# Fitting a helical minibinder to a glutaredoxin surface

How do you cover a surface that mixes tyrosine and proline rings with a carboxylate and exposed backbone? Nonpolar faces gain from burial, while polar groups pay for losing their water. That is the problem posed by our target, a glutaredoxin domain-containing protein from Negativicutes.

Here is the target: MKKITVLYMDGCPYCRNAARAMDELEKAYSAYEAVPVEWIEETREGEKAQAFAKEYYYVPSMFVDGAKLYEAKPGESYEECKRCVEAVFQAAVD

And here is our 66-residue starting binder: SDEARREFYEYQLERLVRRYLRAKRRGLPTKGTKRRMRRLLRHMAEVFEDPDELRDFVMALLAAAQ

Co-folded model of the target and the binder:
Amino acid sequence: MKKITVLYMDGCPYCRNAARAMDELEKAYSAYEAVPVEWIEETREGEKAQAFAKEYYYVPSMFVDGAKLYEAKPGESYEECKRCVEAVFQAAVD
Amino acid sequence: SDEARREFYEYQLERLVRRYLRAKRRGLPTKGTKRRMRRLLRHMAEVFEDPDELRDFVMALLAAAQ
């Protein structure tokens, strides 16, 4: 089981949607709840975020084993976000 | 929708400007953030109907971030 790393910014509505999607998925599936998740706030934790700096453009972005598996995109619905976030959990679970 | 896409880009630009100004005040590297802002502005130019409106948004954002 692999760790999910989330790059985010405080106050971001798109980050809040992704967090809600993660919470709903974790409640629905105990296997997803078991996945370790690290949240890196890109401003306060700028040095940690720098390791990912060339790999993402928008927040939130989610990484597993150094690969970006999710990044917020313009016009994305909540349902699209949740589907993509589930794919990140599936990759993390093995 | 075009409105939802525009709002997304506006948020992300505001975010990047804040990061740029913070890094500049701290003497940290800014090249990567400037490149990202330039790329984003190209996308925003495709969504804003009036290029003067985009320019005014950017100028207002820079003024407010002081």
């Amino acid at each position: 089981m692999k760790k999910i790393t989330v790059l985010y910014m405080d106050g971001c509505p798109y980050c809040r949607n992704a967090a809600r999607a993660m919470d709903e998925l974790e409640k629905a599936y105990s296997a997803y709840e078991a996945v370790p998740v690290e949240w890196i706030e890109e401003t306060r934790e700028g040095e940690k975020a720098q390791a990912f700096a060339k790999e993402y453009y928008y927040v939130p972005s989610m990484f597993v084993d150094g690969a970006k598996l999710y990044e917020a995109k313009p016009g994305e619905s909540y349902e699209e976000c949740k589907r993509c976030v589930e794919a990140v959990f599936q990759a993390a679970v093995d | 929708s075009d409105e939802a896409r525009r709002e997304f880009y506006e948020y992300q630009l505001e975010r990047l400007v804040r990061r740029y100004l913070r890094a500049k005040r701290r003497g940290l590297p800014t090249k990567g953030t400037k490149r990202r802002m330039r790329r984003l502005l190209r996308h925003m130019a495709e969504v804003f109907e009036d290029p003067d409106e985009l320019r005014d948004f950017v100028m207002a954002l820079l003024a407010a971030a002081q």

Every structure, and every gain, loss or tie, is estimated by computation rather than measured. We compare each mutant with the parent sequence, meaning the best design so far. All swaps are in the binder.

## Y9V, Q12S and R19N

We begin on helix 1. Binder Y9 rests on target P74, Q12 meets target Y58 and hydrogen-bonds to the V59 backbone, and R19 forms a salt bridge with target E42.

The modelled interaction gets weaker, so the parent stays. Valine only grazes P74, serine loses the backbone bond, and asparagine replaces the salt bridge with a hydrogen bond. Shorter reach could matter at any of these positions.

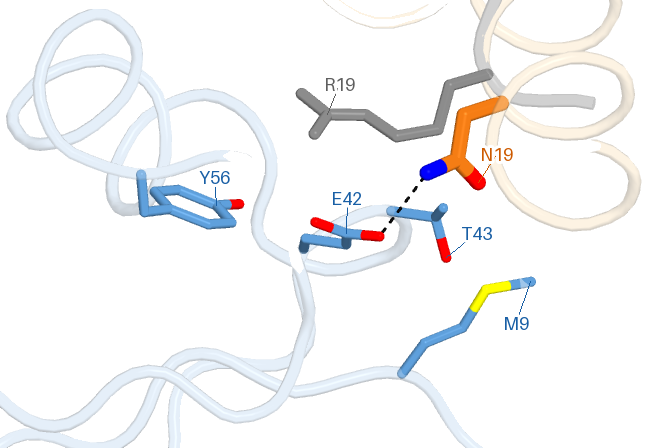
R19N near target E42 and T43, with the old side chain gray, the new one orange and target residues blue. In every panel, a dashed line is a polar contact in that particular model; only those that persist from model to model count as bonds in the text.

## R36K

On helix 2, binder R36 lies against target Y57 and hydrogen-bonds to the backbone of A53 and Y56.

This mutant is predicted to bind more tightly and becomes the parent sequence. Lysine makes the same contacts, so they don't explain the gain.

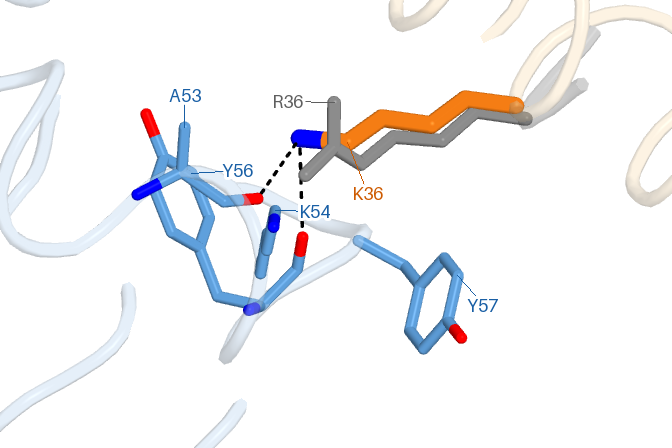
R36K beside target A53, Y56 and Y57.

## R5Y, F8D and K36W

Binder R5 touches target P74, while F8 nestles among target Y14, Y58, A72, K73 and P74. Binder K36 holds the backbone bonds we just met.

Predicted binding is far weaker, and we keep the parent. The mutant cannot be placed reliably on the target. Putting a carboxylate among those rings is a plausible cause, though the other swaps may contribute.

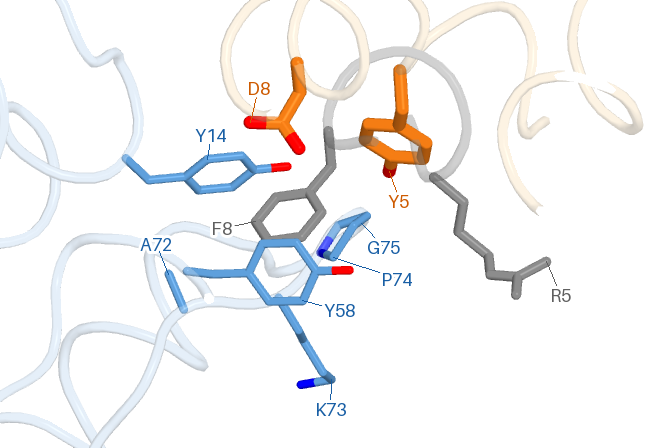
F8D and R5Y near target Y14, Y58 and P74.

## F8V and K36E

Now binder F8 trades its ring, between target Y14 and P74, for a small branched group. K36, bonded to the target backbone, reverses its charge.

The modelled interaction gets much weaker, leaving no trustworthy arrangement to inspect. Valine probably underfills the space, and glutamate cannot donate hydrogen bonds to backbone carbonyls. Neither swap is kept.

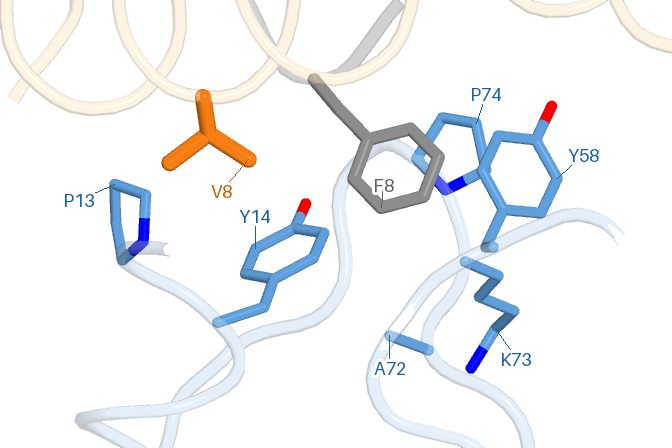
F8V among target Y14, Y58 and P74.

## R15S, R18E and R19M

Binder R15 and R19 both form salt bridges with target E42. R15 also contacts target M9, Y58 and V59 and bonds to the Y57 backbone, whereas binder R18 just brushes M9.

This mutant is predicted to bind far more weakly and is dropped. Its placement is uncertain, but removing positive charges and adding a negative one near E42 is likely to be costly.

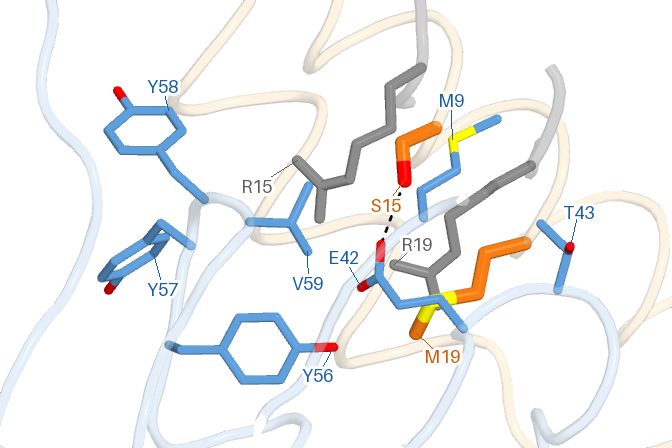
R15S and R19M near target M9, E42 and Y57.

## Q12M, R15M and R18V

Here binder Q12 and R15, which bond to the target backbone at V59 and Y57, become methionines. R18, at the edge of target M9, becomes valine.

The parent stays, because computed binding weakens sharply. Binder M12 meets target Y14 and Y58, M15 retains only target M9, and V18 has no lasting partner. Binder R19 also loses its packing against E42. Nonpolar contact apparently cannot repay the lost backbone bonds and R15 salt bridge.

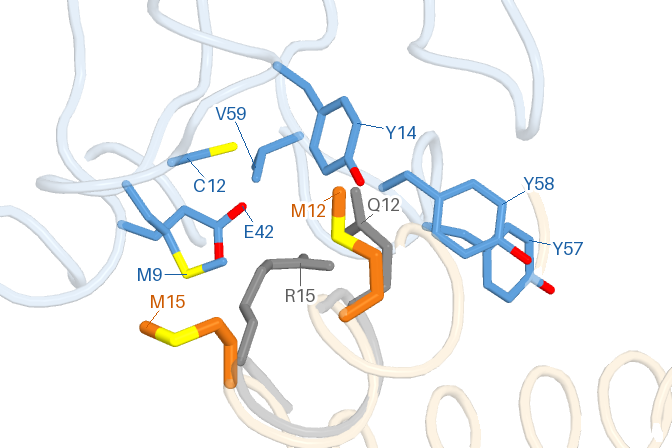
R15M and Q12M near target M9, E42, Y58 and V59.

## A4G and F8D

Binder A4 skims target G75, and F8 sits against target Y14, Y58 and the loop carrying P74.

We get a much weaker modelled interaction, with no dependable geometry, and discard the mutant. Suspicion again falls on aspartate replacing the ring, although glycine may also loosen the helix.

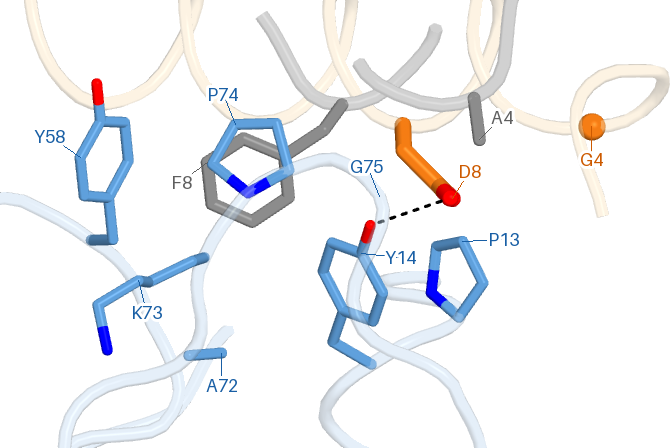
F8D and A4G near target Y14, P74 and G75.

## E7D, F8L and R39N

Can leucine stand in for binder F8 beside target Y14 and P74? It arrives with swaps at E7, which grazes target Y14, and R39, which leans on target Y57.

The combination is predicted to bind far more weakly, so it goes no further. Its contacts cannot be read with confidence. Leucine is hydrophobic but lacks a flat face, which suggests that shape matters, though its effect isn't isolated.

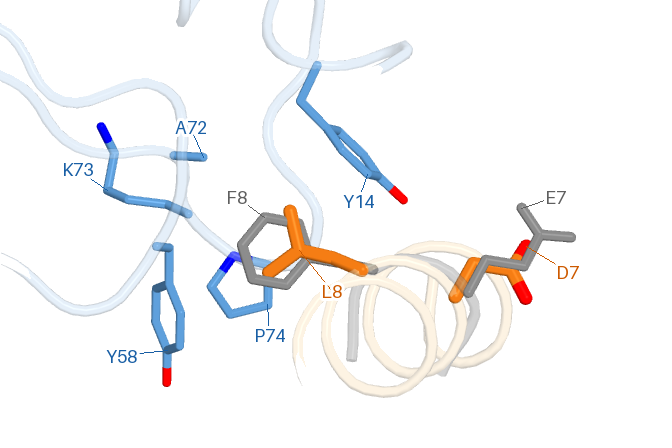
F8L and E7D near target Y14, Y58 and P74.

## A4D

This swap puts a charge at binder A4, which lightly touches target G75.

Predicted binding is essentially unchanged, and the parent keeps alanine. Aspartate makes the same glancing contact, presumably leaving its charge in water.

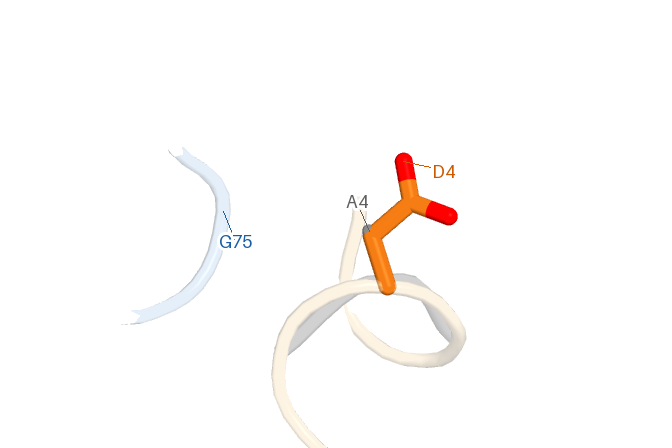
A4D beside target G75.

## R39H and L40A

Back on helix 2, binder R39 rests against target Y57, and L40 against target Y58.

The modelled interaction gets stronger, and both swaps enter the parent sequence. Histidine touches both tyrosines and hydrogen-bonds to Y58, which alanine still reaches. Binder R35 gains bonds to target Y57 and the A53 backbone, while R15 loses contact with Y58. A smaller neighbor may let histidine settle in, but we can't divide the credit.

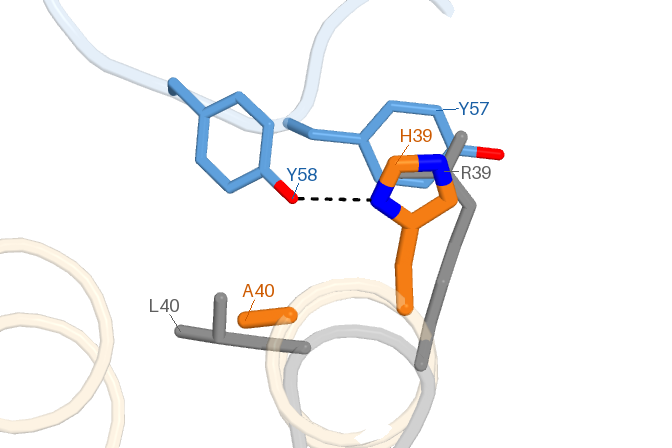
R39H and L40A beside target Y57 and Y58.

## R5W, F8A and Y11F

Binder R5 and F8 share target P74, while Y11 lies across target M9, C12, P13 and Y14.

Expected binding falls steeply, and the parent stands. F11 preserves tyrosine's contacts and W5 adds target G75. A8 keeps its backbone bond to target Y14 but loses Y58, A72 and K73. On helix 2, binder H43 bonds to Y58 in place of H39, and R35 releases target A53. The missing ring at position 8 looks the likeliest cause.

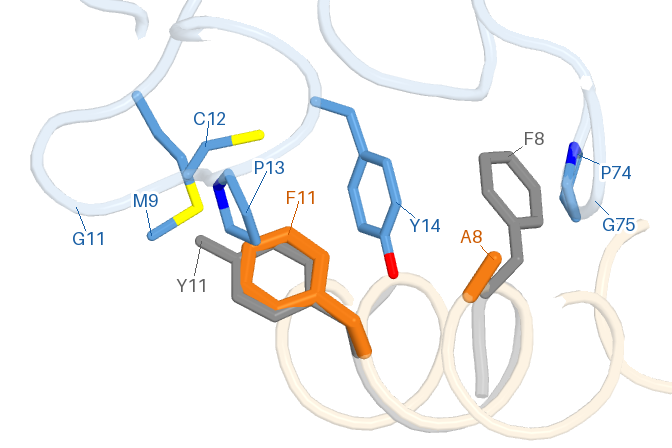
Y11F and F8A near target C12, P13, Y14 and P74.

## R5F and K36F

Phenylalanine now replaces both binder R5, on target P74, and K36, bonded to the backbone of target A53 and Y56.

The mutant is predicted to bind much more weakly and is set aside. F5 still meets P74. F36 contacts target K54, Y56 and Y57 without the backbone bonds, and binder R35 loses its bond to A53 too. Perhaps a rigid ring keeps this stretch of backbone from finding partners.

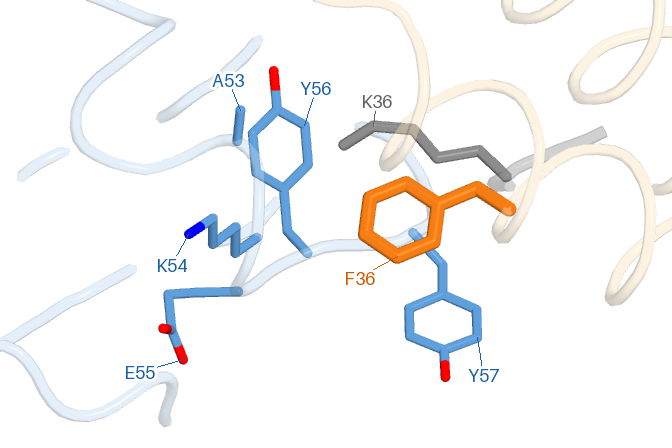
K36F beside target A53, K54, Y56 and Y57.

## E7R, R15H and R19H

Binder E7 only brushes target Y14. R15 and R19 pair with target E42, and R19 also bonds to target T43.

The modelled interaction gets far weaker, so nothing carries forward. R7 remains peripheral, and neither histidine engages E42. Binder R22 loses target T43, and K36 exchanges its backbone bonds for other contacts with target Y56. Histidine, shorter and mostly neutral, seems a poor substitute for arginine here.

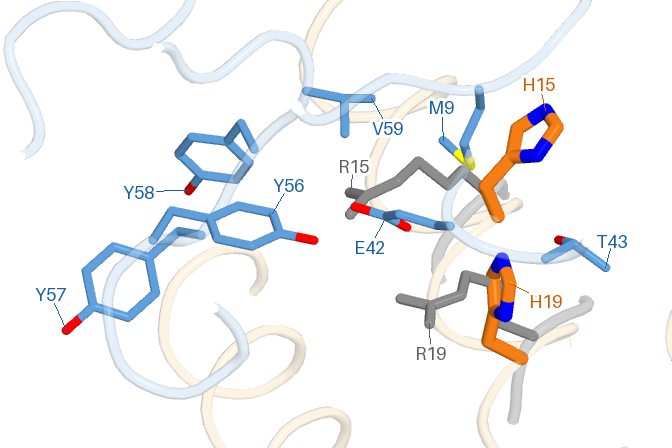
R15H and R19H near target M9, E42 and T43.

## A23K, G32E and K36M

Binder A23 and G32 make no sustained contact with the target. K36 touches target Y57 and bonds to the A53 and Y56 backbone.

This mutant is predicted to bind more tightly, and all three swaps join the parent sequence. K23 stays off the interface, E32 reaches target A53 and K54, and M36 lies along target A53, Y56 and Y57. Lysine's bonds are gone, but binder R35 picks up the Y56 backbone. Flexible methionine may fill the space while its neighbor supplies the hydrogen bonds, although any of the swaps could drive the gain.

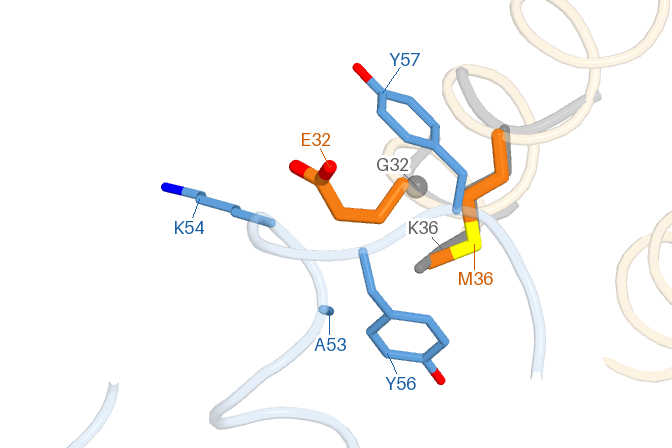
K36M and G32E beside target A53, K54, Y56 and Y57.

## Y11H

We return to binder Y11, spread over target M9, C12, P13 and Y14.

The modelled interaction holds about level, and tyrosine stays. Histidine keeps only C12 and Y14, suggesting that a smaller ring covers what matters most here.

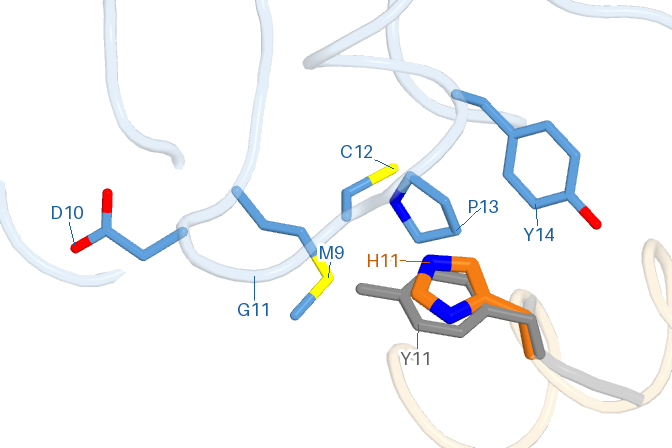
Y11H near target M9, C12, P13 and Y14.

## R15I and H39Y

Binder R15 links target E42 with the Y57 backbone, while H39 touches target Y57 and bonds to Y58.

Much weaker binding is predicted, and we retain the parent. Isoleucine touches only target M9, and Y39 meets both target tyrosines without the hydrogen bond. Binder Y11 also loses M9, and R19 its bond to the E42 backbone. Lost polar contacts at either swapped position could explain the drop.

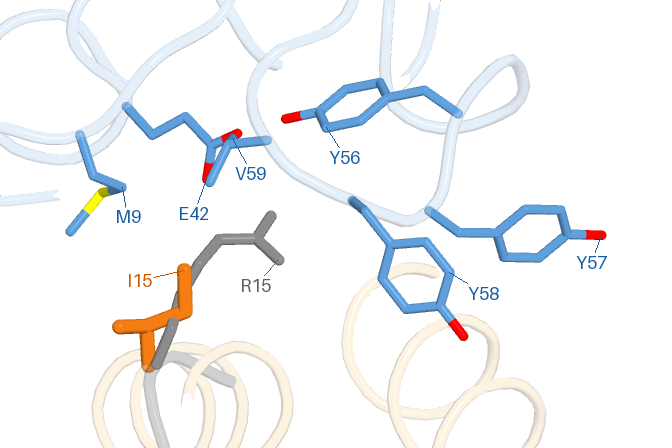
R15I near target M9, E42 and Y57.

## What this target asks of a binder

The best design carries A23K, G32E, R36M, R39H and L40A. It is predicted to bind far more tightly than the start, with a confidently modelled interface.

Here is its sequence: SDEARREFYEYQLERLVRRYLRKKRRGLPTKETKRMMRHALRHMAEVFEDPDELRDFVMALLAAAQ

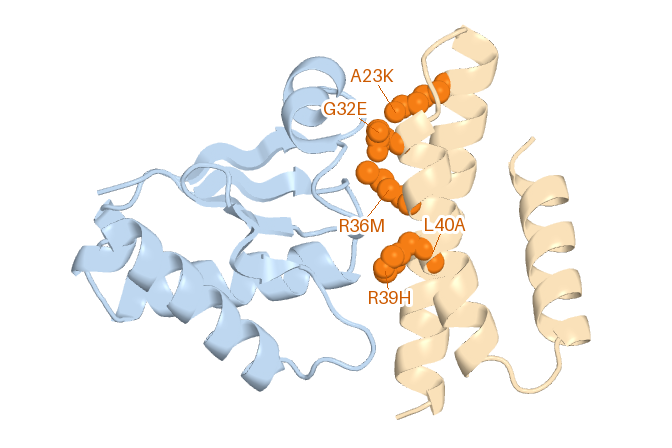
The final complex, with the target pale blue, the binder pale orange and side chains that differ from the start as orange spheres.

On helix 1, the predictions favor keeping F8 among target Y14, Y58 and P74, Q12 within reach of the target V59 backbone, and arginines at 15 and 19 beside target E42. These positions only change in combination, so their individual importance is inferred. Binder position 11 accepts tyrosine or histidine, and position 4 tolerates aspartate.

On helix 2, they favor histidine at 39 with a small residue at 40 against target Y58. They also favor E32 and a flexible M36 along target A53 to Y57, with binder R35 bonding to the backbone there.

What should we avoid? The predictions argue against removing the ring at binder position 8, replacing the long, positive side chains facing target E42, and, more tentatively, putting an aromatic or acidic residue at binder position 36.